Designing a minibinder against Staphylococcus competence protein ComK

Target, ComK: MLDKNQLLYVMTQPDMERLTRCEFVTHTYLYPGNLSKVLNYLVSSSRLDLKHQISTSKNLLHINKLVPIYVNPHLTLFPIKQQRAPLQIYINAHQIRGLTSKGSQTLIYFNSRKQLLVDEGYTLIRKKWLESLSLATFYQQDIELS

Starting minibinder: NEIEELEKLGLVVVLAVIVNDGSAIFVAVDENGKPYIVKLDKNAKSEEEAIERQVKGMKKLTPEQLEELEKFSDLLMQ

Co-folded model of the target and the binder:
């Protein structure tokens, strides 16, 4: 049912903790559970540990906030809201085709003609996007040395 | 539409997969929480309407029924 390599983003829904929108290239899946369970599923399905991936990303990128999560060469999810924000969204950096500034917001274009307007500025979104792609490069280099 | 037919049978829509071509897969439950999978050739409205319908349906479930729905959904993610 869910091809995680087609995943564009996952987001919480307002006023419903047990509902997570999972947006894919071809469909929308309305998962009846919280966001953290979706993240754990995506990471564990690649035989990785979520806490370990977060810790590794902090070390490799030298950051402590808005930490991207590497899963596989097609799936690296970055957050754009701090953990205390009521709405959370994680975006797959590998699926972003481009960004356009819309004042204080950013319009994200995906490979699938789908778009997402986020309530964060262009500079932040571009920074997290590039950090996430850089993170994936570190994992690619490790695989080649193995 | 087929969603209304399901509701006439006393089924409550609790999960949706909305396909870009306008089709959708729904999971509905009866009074006992037994799930039924229904594929529709045409999706009636919008993602916002599907979200609202699923929220309303899930609010009718007990905590035990919500846990079972979550487990069922986890199997679909595999």
């Amino acid at each position: 049912m869910l091809d995680k390599n087609q995943l564009l983003y996952v987001m919480t829904q307002p006023d419903m903790e047990r509902l997570t929108r999972c947006e894919f290239v071809t469909h929308t899946y309305l998962y009846p559970g919280n966001l953290s369970k979706v993240l754990n599923y995506l990471v564990s399905s690649s035989r990785l540990d979520l806490k370990h991936q977060i810790s590794t990303s902090k070390n490799l990128l030298h950051i402590n906030k808005l930490v991207p999560i590497y899963v596989n060469p097609h799936l690296t999810l970055f957050p754009i809201k701090q953990q205390r924000a009521p709405l959370q969204i994680y975006i797959n950096a590998h699926q972003i085709r481009g960004l356009t500034s819309k004042g204080s917001q950013t319009l994200i274009y995906f490979n699938s003609r789908k778009q997402l307007l986020v309530d964060e500025g262009y500079t932040l979104i571009r920074k997290k996007w590039l950090e996430s792609l850089s993170l994936a490069t570190f994992y690619q280099q490790d695989i080649e040395l193995s | 539409n087929e969603i209304e037919e399901l509701e006439k049978l006393g089924l409550v829509v609790v999960l949706a997969v909305i396909v870009n071509d306008g089709s959708a897969i729904f999971v509905a439950v009866d009074e006992n929480g037994k799930p039924y999978i229904v594929k529709l050739d045409k999706n009636a409205k919008s993602e916002e309407e599907a979200i609202e319908r699923q929220v309303k349906g899930m609010k009718k479930l007990t905590p035990e029924q919500l846990e079972e729905l979550e487990k069922f959904s986890d199997l679909l993610m595999q």

Nothing here was measured in the laboratory: all structures and effects on binding are computed predictions.

1. D74L was predicted to improve binding. In the binder's third helix, Asp74 had formed a hydrogen bond with target Tyr31 and a salt bridge with Lys37. Leucine instead lay against target Tyr31 and Tyr41, and its backbone hydrogen-bonded to Tyr41. Covering these aromatic rings apparently outweighed the lost charge pair. This design became the parent sequence.

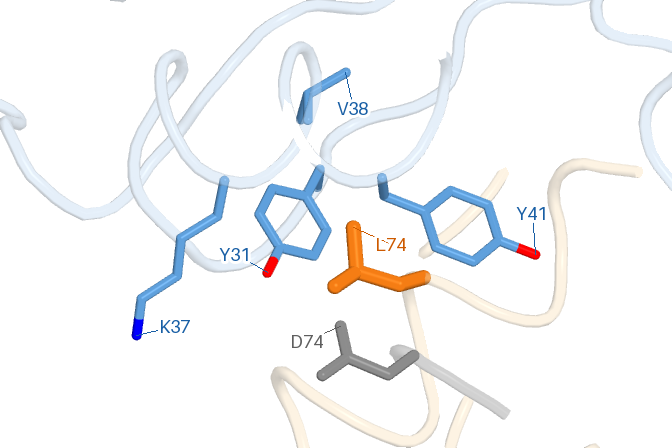
D74L near target Tyr31, Lys37, Val38 and Tyr41, with the old side chain gray, the new one orange and target residues blue. Here and below, any dashes link polar atoms that lie close in one sampled model; the text goes by what most predictions agree on, which may be fewer bonds.

2. With A50Q/S73I, the modelled interface deteriorated sharply, and no reliable binding arrangement emerged. Ala50, in the binder's second helix, had only grazed target Leu30, while Ser73, in the third, had sat against target Tyr31 and Pro32. Both mutations added bulk, so either could have caused crowding.

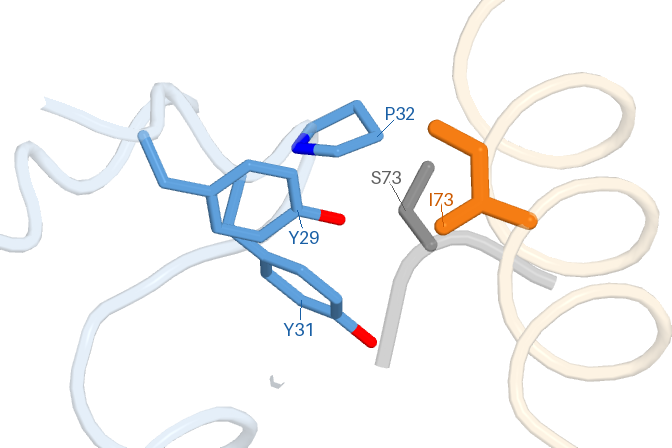
S73I beside target Tyr29, Tyr31 and Pro32.

3. S73G was expected to enhance affinity. Glycine gave up serine's contacts with target Tyr31 and Pro32 but preserved the backbone hydrogen bond to Tyr29. The helix may pass so close to the target here that it fits best without a side chain. The mutation joined D74L in the parent sequence.

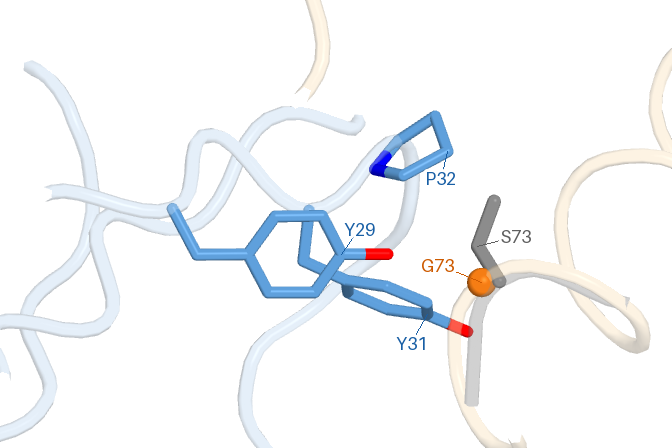
S73G with target Tyr29, Tyr31 and Pro32.

4. V19T/M58S was predicted to diminish binding greatly, leaving the complex without a dependable model. Val19, on the binder's first strand, had touched target His27, and Met58, in the second helix, had reached target Leu19 and Pro32. Both nonpolar side chains gave way to hydroxyl-bearing ones, probably weakening the packing, though their effects could not be separated.

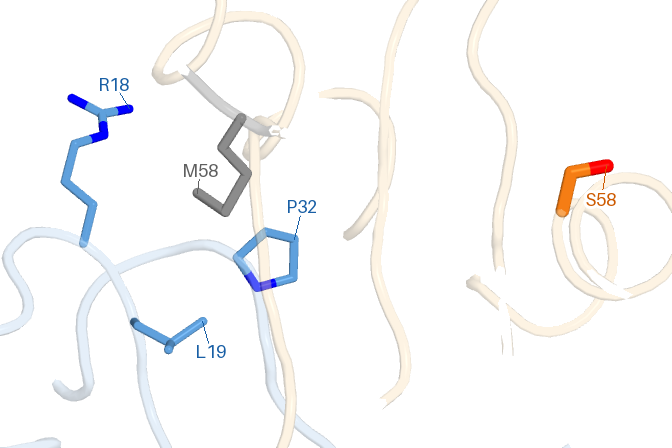
M58S laid onto the earlier design's pose, near target Arg18, Leu19 and Pro32.

5. I51S made the modelled interaction much weaker, and the binder's placement became uncertain. From the second helix, Ile51 had nestled against target Met16 and Leu30. Serine was presumably too small and polar to cover this hydrophobic patch.

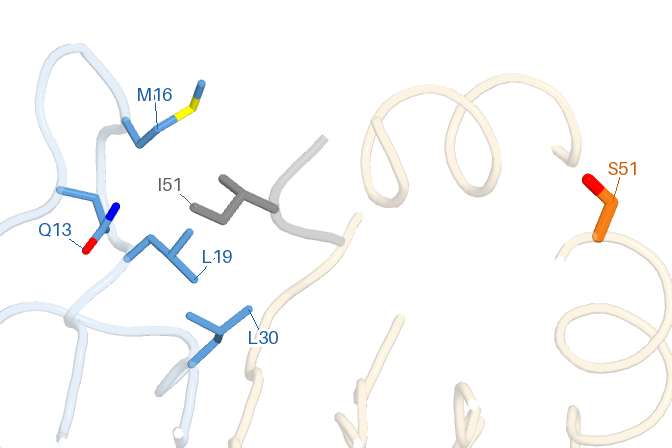
I51S superimposed on the earlier design's pose, with target Gln13, Met16, Leu19 and Leu30.

6. I18S/L74E was predicted to impair binding. On the binder's strand, Ile18 had shared backbone hydrogen bonding with target Thr28; serine lost this and merely brushed Thr26 and His27. Glu74 touched and hydrogen-bonded to target Tyr31 but lacked leucine's contacts with Tyr41. The salt bridge from binder Glu47 to target Arg21 also disappeared. Poorer strand pairing, poorer aromatic coverage or both may have been responsible.

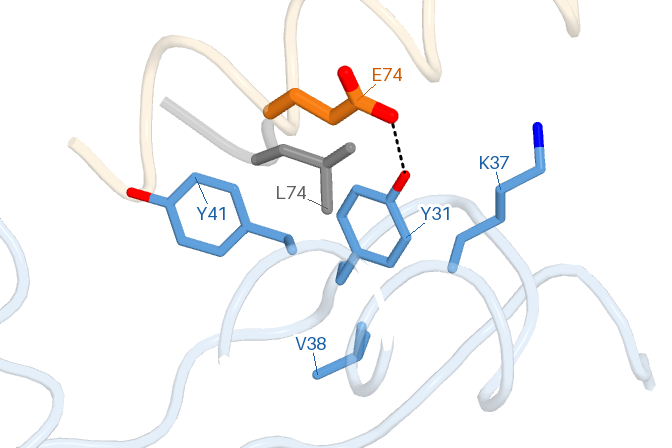
L74E among target Tyr31, Lys37, Val38 and Tyr41.

7. A steep fall in affinity was expected from E47D, which yielded no trustworthy model of the complex. Glu47, in the binder's second helix, had formed the salt bridge with target Arg21. Aspartate carries the same charge but is one methylene shorter, suggesting that reach mattered as well as charge.

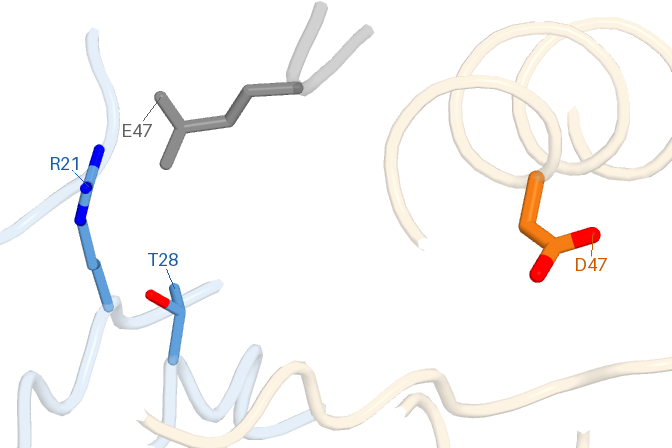
E47D placed on the earlier design's pose, beside target Arg21 and Thr28.

8. The modelled interface deteriorated with I51F/L74W. Phe51 met target Gln13 and Leu19 instead of Met16 and Leu30, and Trp74 retained target Tyr41 but lost Tyr31. Nearby, binder Met77 came away from target Leu2, Phe24 and Val38. Either large ring may have disturbed a surface better fitted by leucine or isoleucine.

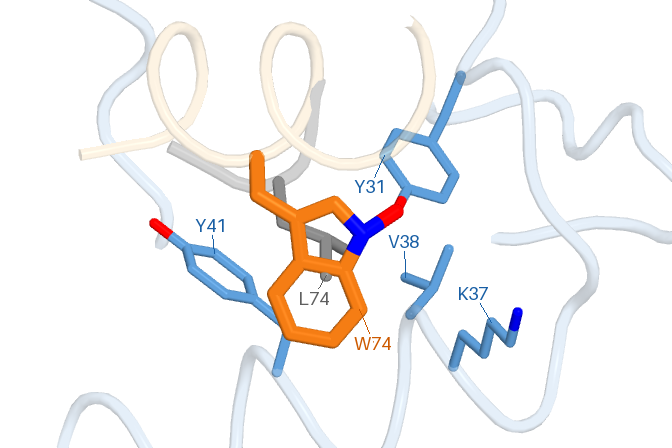
L74W with target Tyr31, Lys37, Val38 and Tyr41.

9. G73R was predicted to impair binding severely, and the binder could not be positioned with confidence. Gly73 had contributed just its backbone hydrogen bond to target Tyr29. A long, charged arginine probably found no room there, consistent with glycine's advantage over serine.

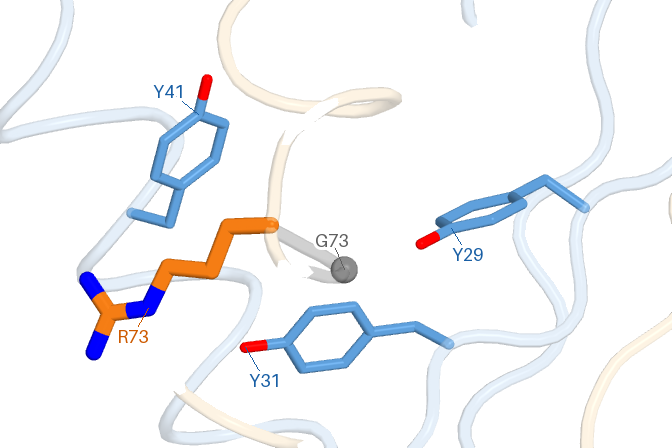
G73R near target Tyr29, Tyr31 and Tyr41.

10. Under I51D, the modelled interaction became far weaker, with no credible bound arrangement. Aspartate put a charge where Ile51 had met target Met16 and Leu30. Stripping water from a carboxylate is costly, and as with serine, the result suggested a need for nonpolar contact.

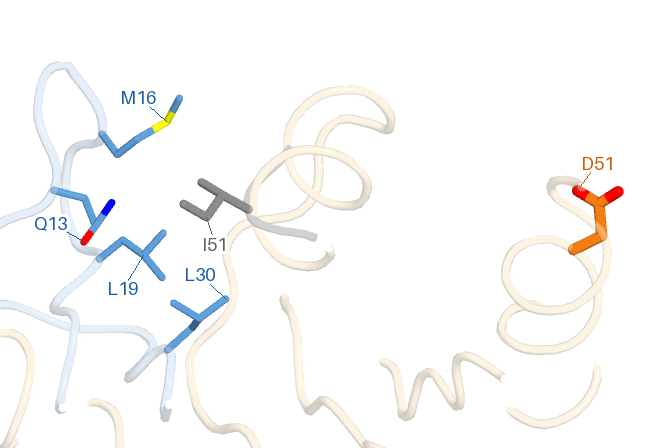
I51D overlaid on the earlier design's pose, among target Gln13, Met16, Leu19 and Leu30.

11. L74I was expected to reduce affinity drastically, and the binding mode was left unresolved. Isoleucine matches leucine in size and is similarly hydrophobic, but branches closer to the backbone. That shape may have suited the helix less well or failed to reproduce leucine's fit against target Tyr31 and Tyr41.

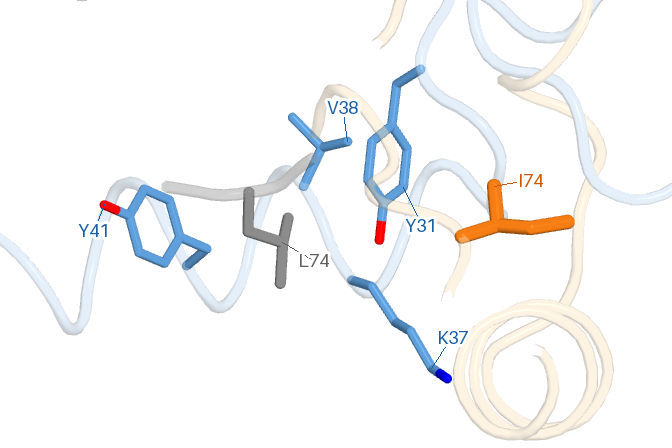
L74I set onto the earlier design's pose, with target Tyr31, Lys37, Val38 and Tyr41.

12. Q54I was predicted to boost binding. In the binder's second helix, Gln54 had hydrogen-bonded to the backbone of target Leu30; isoleucine made nonpolar contact with that residue instead, plausibly extending the hydrophobic cluster around binder Ile51. Binder Leu15, Met58 and Glu70 also gained contacts with target Tyr29, Arg18 and Lys37, respectively. The parent sequence now included Q54I.

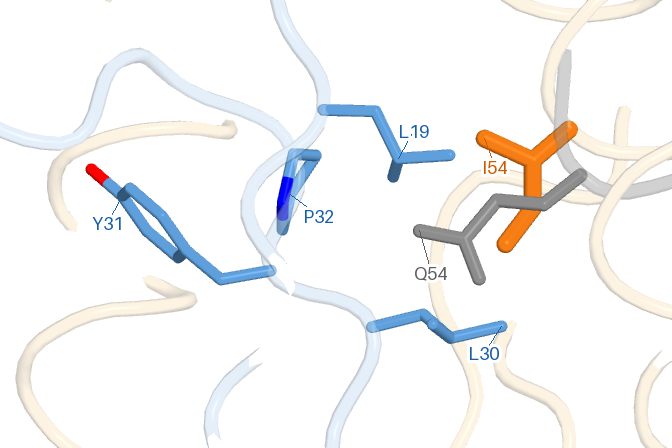
Q54I beside target Leu19, Leu30, Tyr31 and Pro32.

13. I18Y weakened the modelled interaction. Tyrosine maintained the strand's backbone pairing with target Thr28, although binder Leu74 lost its backbone hydrogen bond to target Tyr41. The contacts at position 18 itself did not explain the decline.

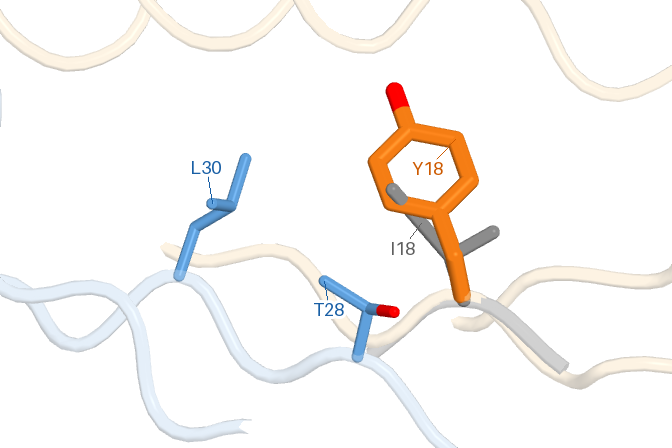
I18Y near target Thr28 and Leu30.

14. For A50D, binding was predicted to diminish markedly, and no convincing complex was obtained. Ala50 had made only marginal contact with target Leu30, yet a larger, charged group may have been hard to accommodate beside that nonpolar residue. This fitted the result with A50Q/S73I.

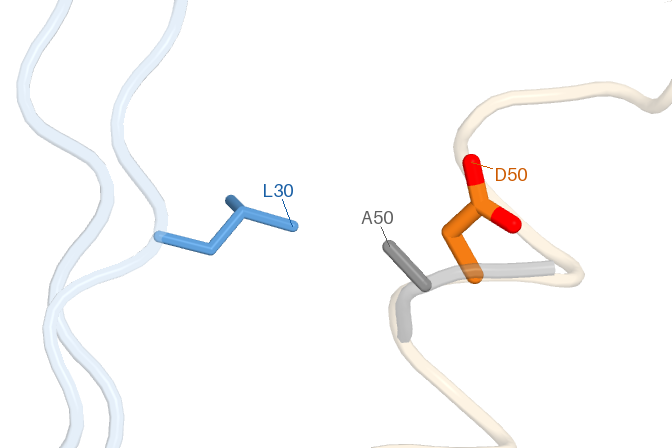
A50D next to target Leu30.

15. L15F/L66I caused the modelled interface to deteriorate badly. On the binder's strand, Phe15 touched target Tyr29 and Pro32 just as leucine had. In the third helix, Ile66 scarcely reached target Arg18, against which Leu66 had rested. These modest differences did not account for so large a decline or show which mutation drove it.

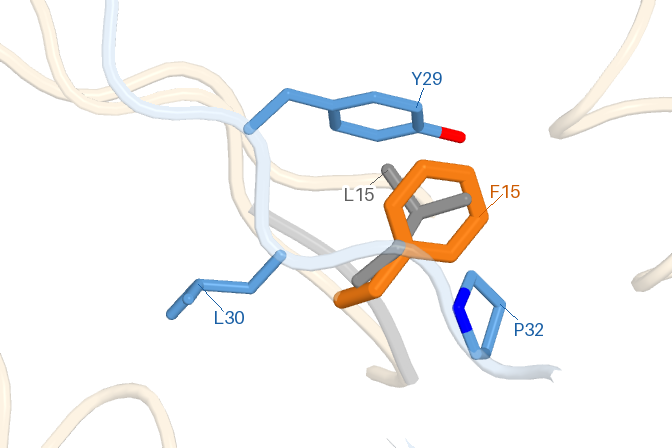
L15F with target Tyr29, Leu30 and Pro32.

16. L15M was expected to reduce affinity. Methionine kept leucine's partners, target Tyr29 and Pro32, so the contacts offered no explanation. Leucine's compact, branched shape may simply have fitted more snugly.

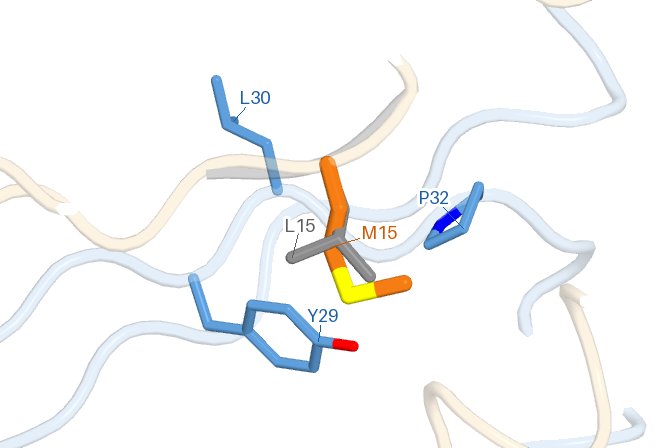
L15M alongside target Tyr29, Leu30 and Pro32.

17. With V17I/L69V, the modelled interaction grew stronger. Ile17, on the binder's strand, retained valine's contacts with target Leu2, His27 and Tyr29, while Val69, in the third helix, stayed against target Pro32. Binder Ala16 gained a contact with target Leu30. The small changes in volume may have refined the fit, but neither could be credited alone. Both mutations were kept.

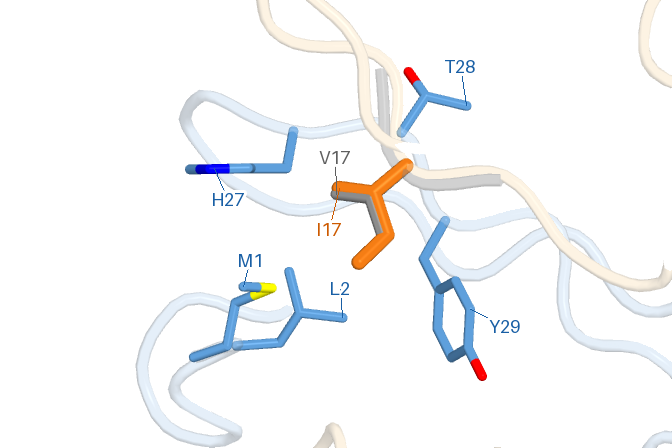
V17I among target Met1, Leu2, His27, Thr28 and Tyr29.

The best design overall carried V17I/Q54I/L69V/S73G/D74L and was predicted to bind far better than the starting minibinder, with a confidently modelled interface.

Final sequence: NEIEELEKLGLVVVLAIIVNDGSAIFVAVDENGKPYIVKLDKNAKSEEEAIERIVKGMKKLTPEQLEEVEKFGLLLMQ

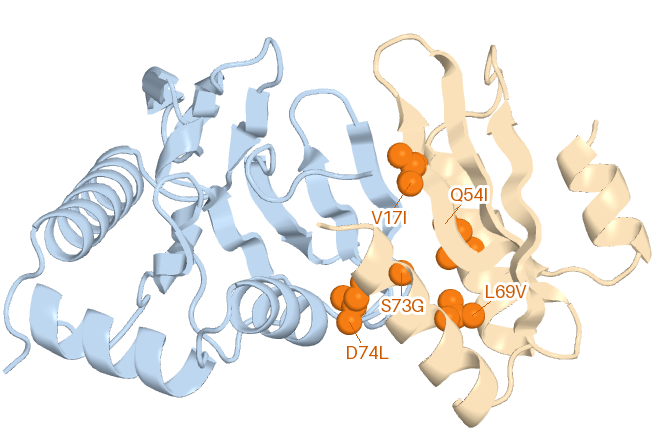
The final complex, with the target pale blue, the binder pale orange and side chains that differ from the start shown as orange spheres.

Against ComK, the predictions favored a binder strand whose backbone paired with the target's, through Ala16 to target Leu30, Ile18 to Thr28 and Asn20 to Thr26. Aliphatic side chains suited this strand: leucine at 15, isoleucine at 18, and isoleucine at 17 when accompanied by Val69.

In the binder's second helix, they favored isoleucine at 51 and 54 over the hydrophobic patch around target Leu30, a small alanine at 50, and glutamate at 47 to reach target Arg21. Met58 remained against target Pro32. In the third helix, they favored glycine at 73 and specifically leucine at 74, against target Tyr31, Val38 and Tyr41. Binder Glu70, paired with target Arg18 and Lys37, and Met77, against target Leu2, Phe24, Tyr29 and Val38, also supported the modelled interface but were never varied.

The predictions disfavored polar residues at binder position 51, aspartate at 47, 50 or 74, bulk at 73, tyrosine at 18 and methionine at 15. Even swapping leucine for isoleucine at 74 was heavily penalized, so shape appeared to matter alongside hydrophobicity.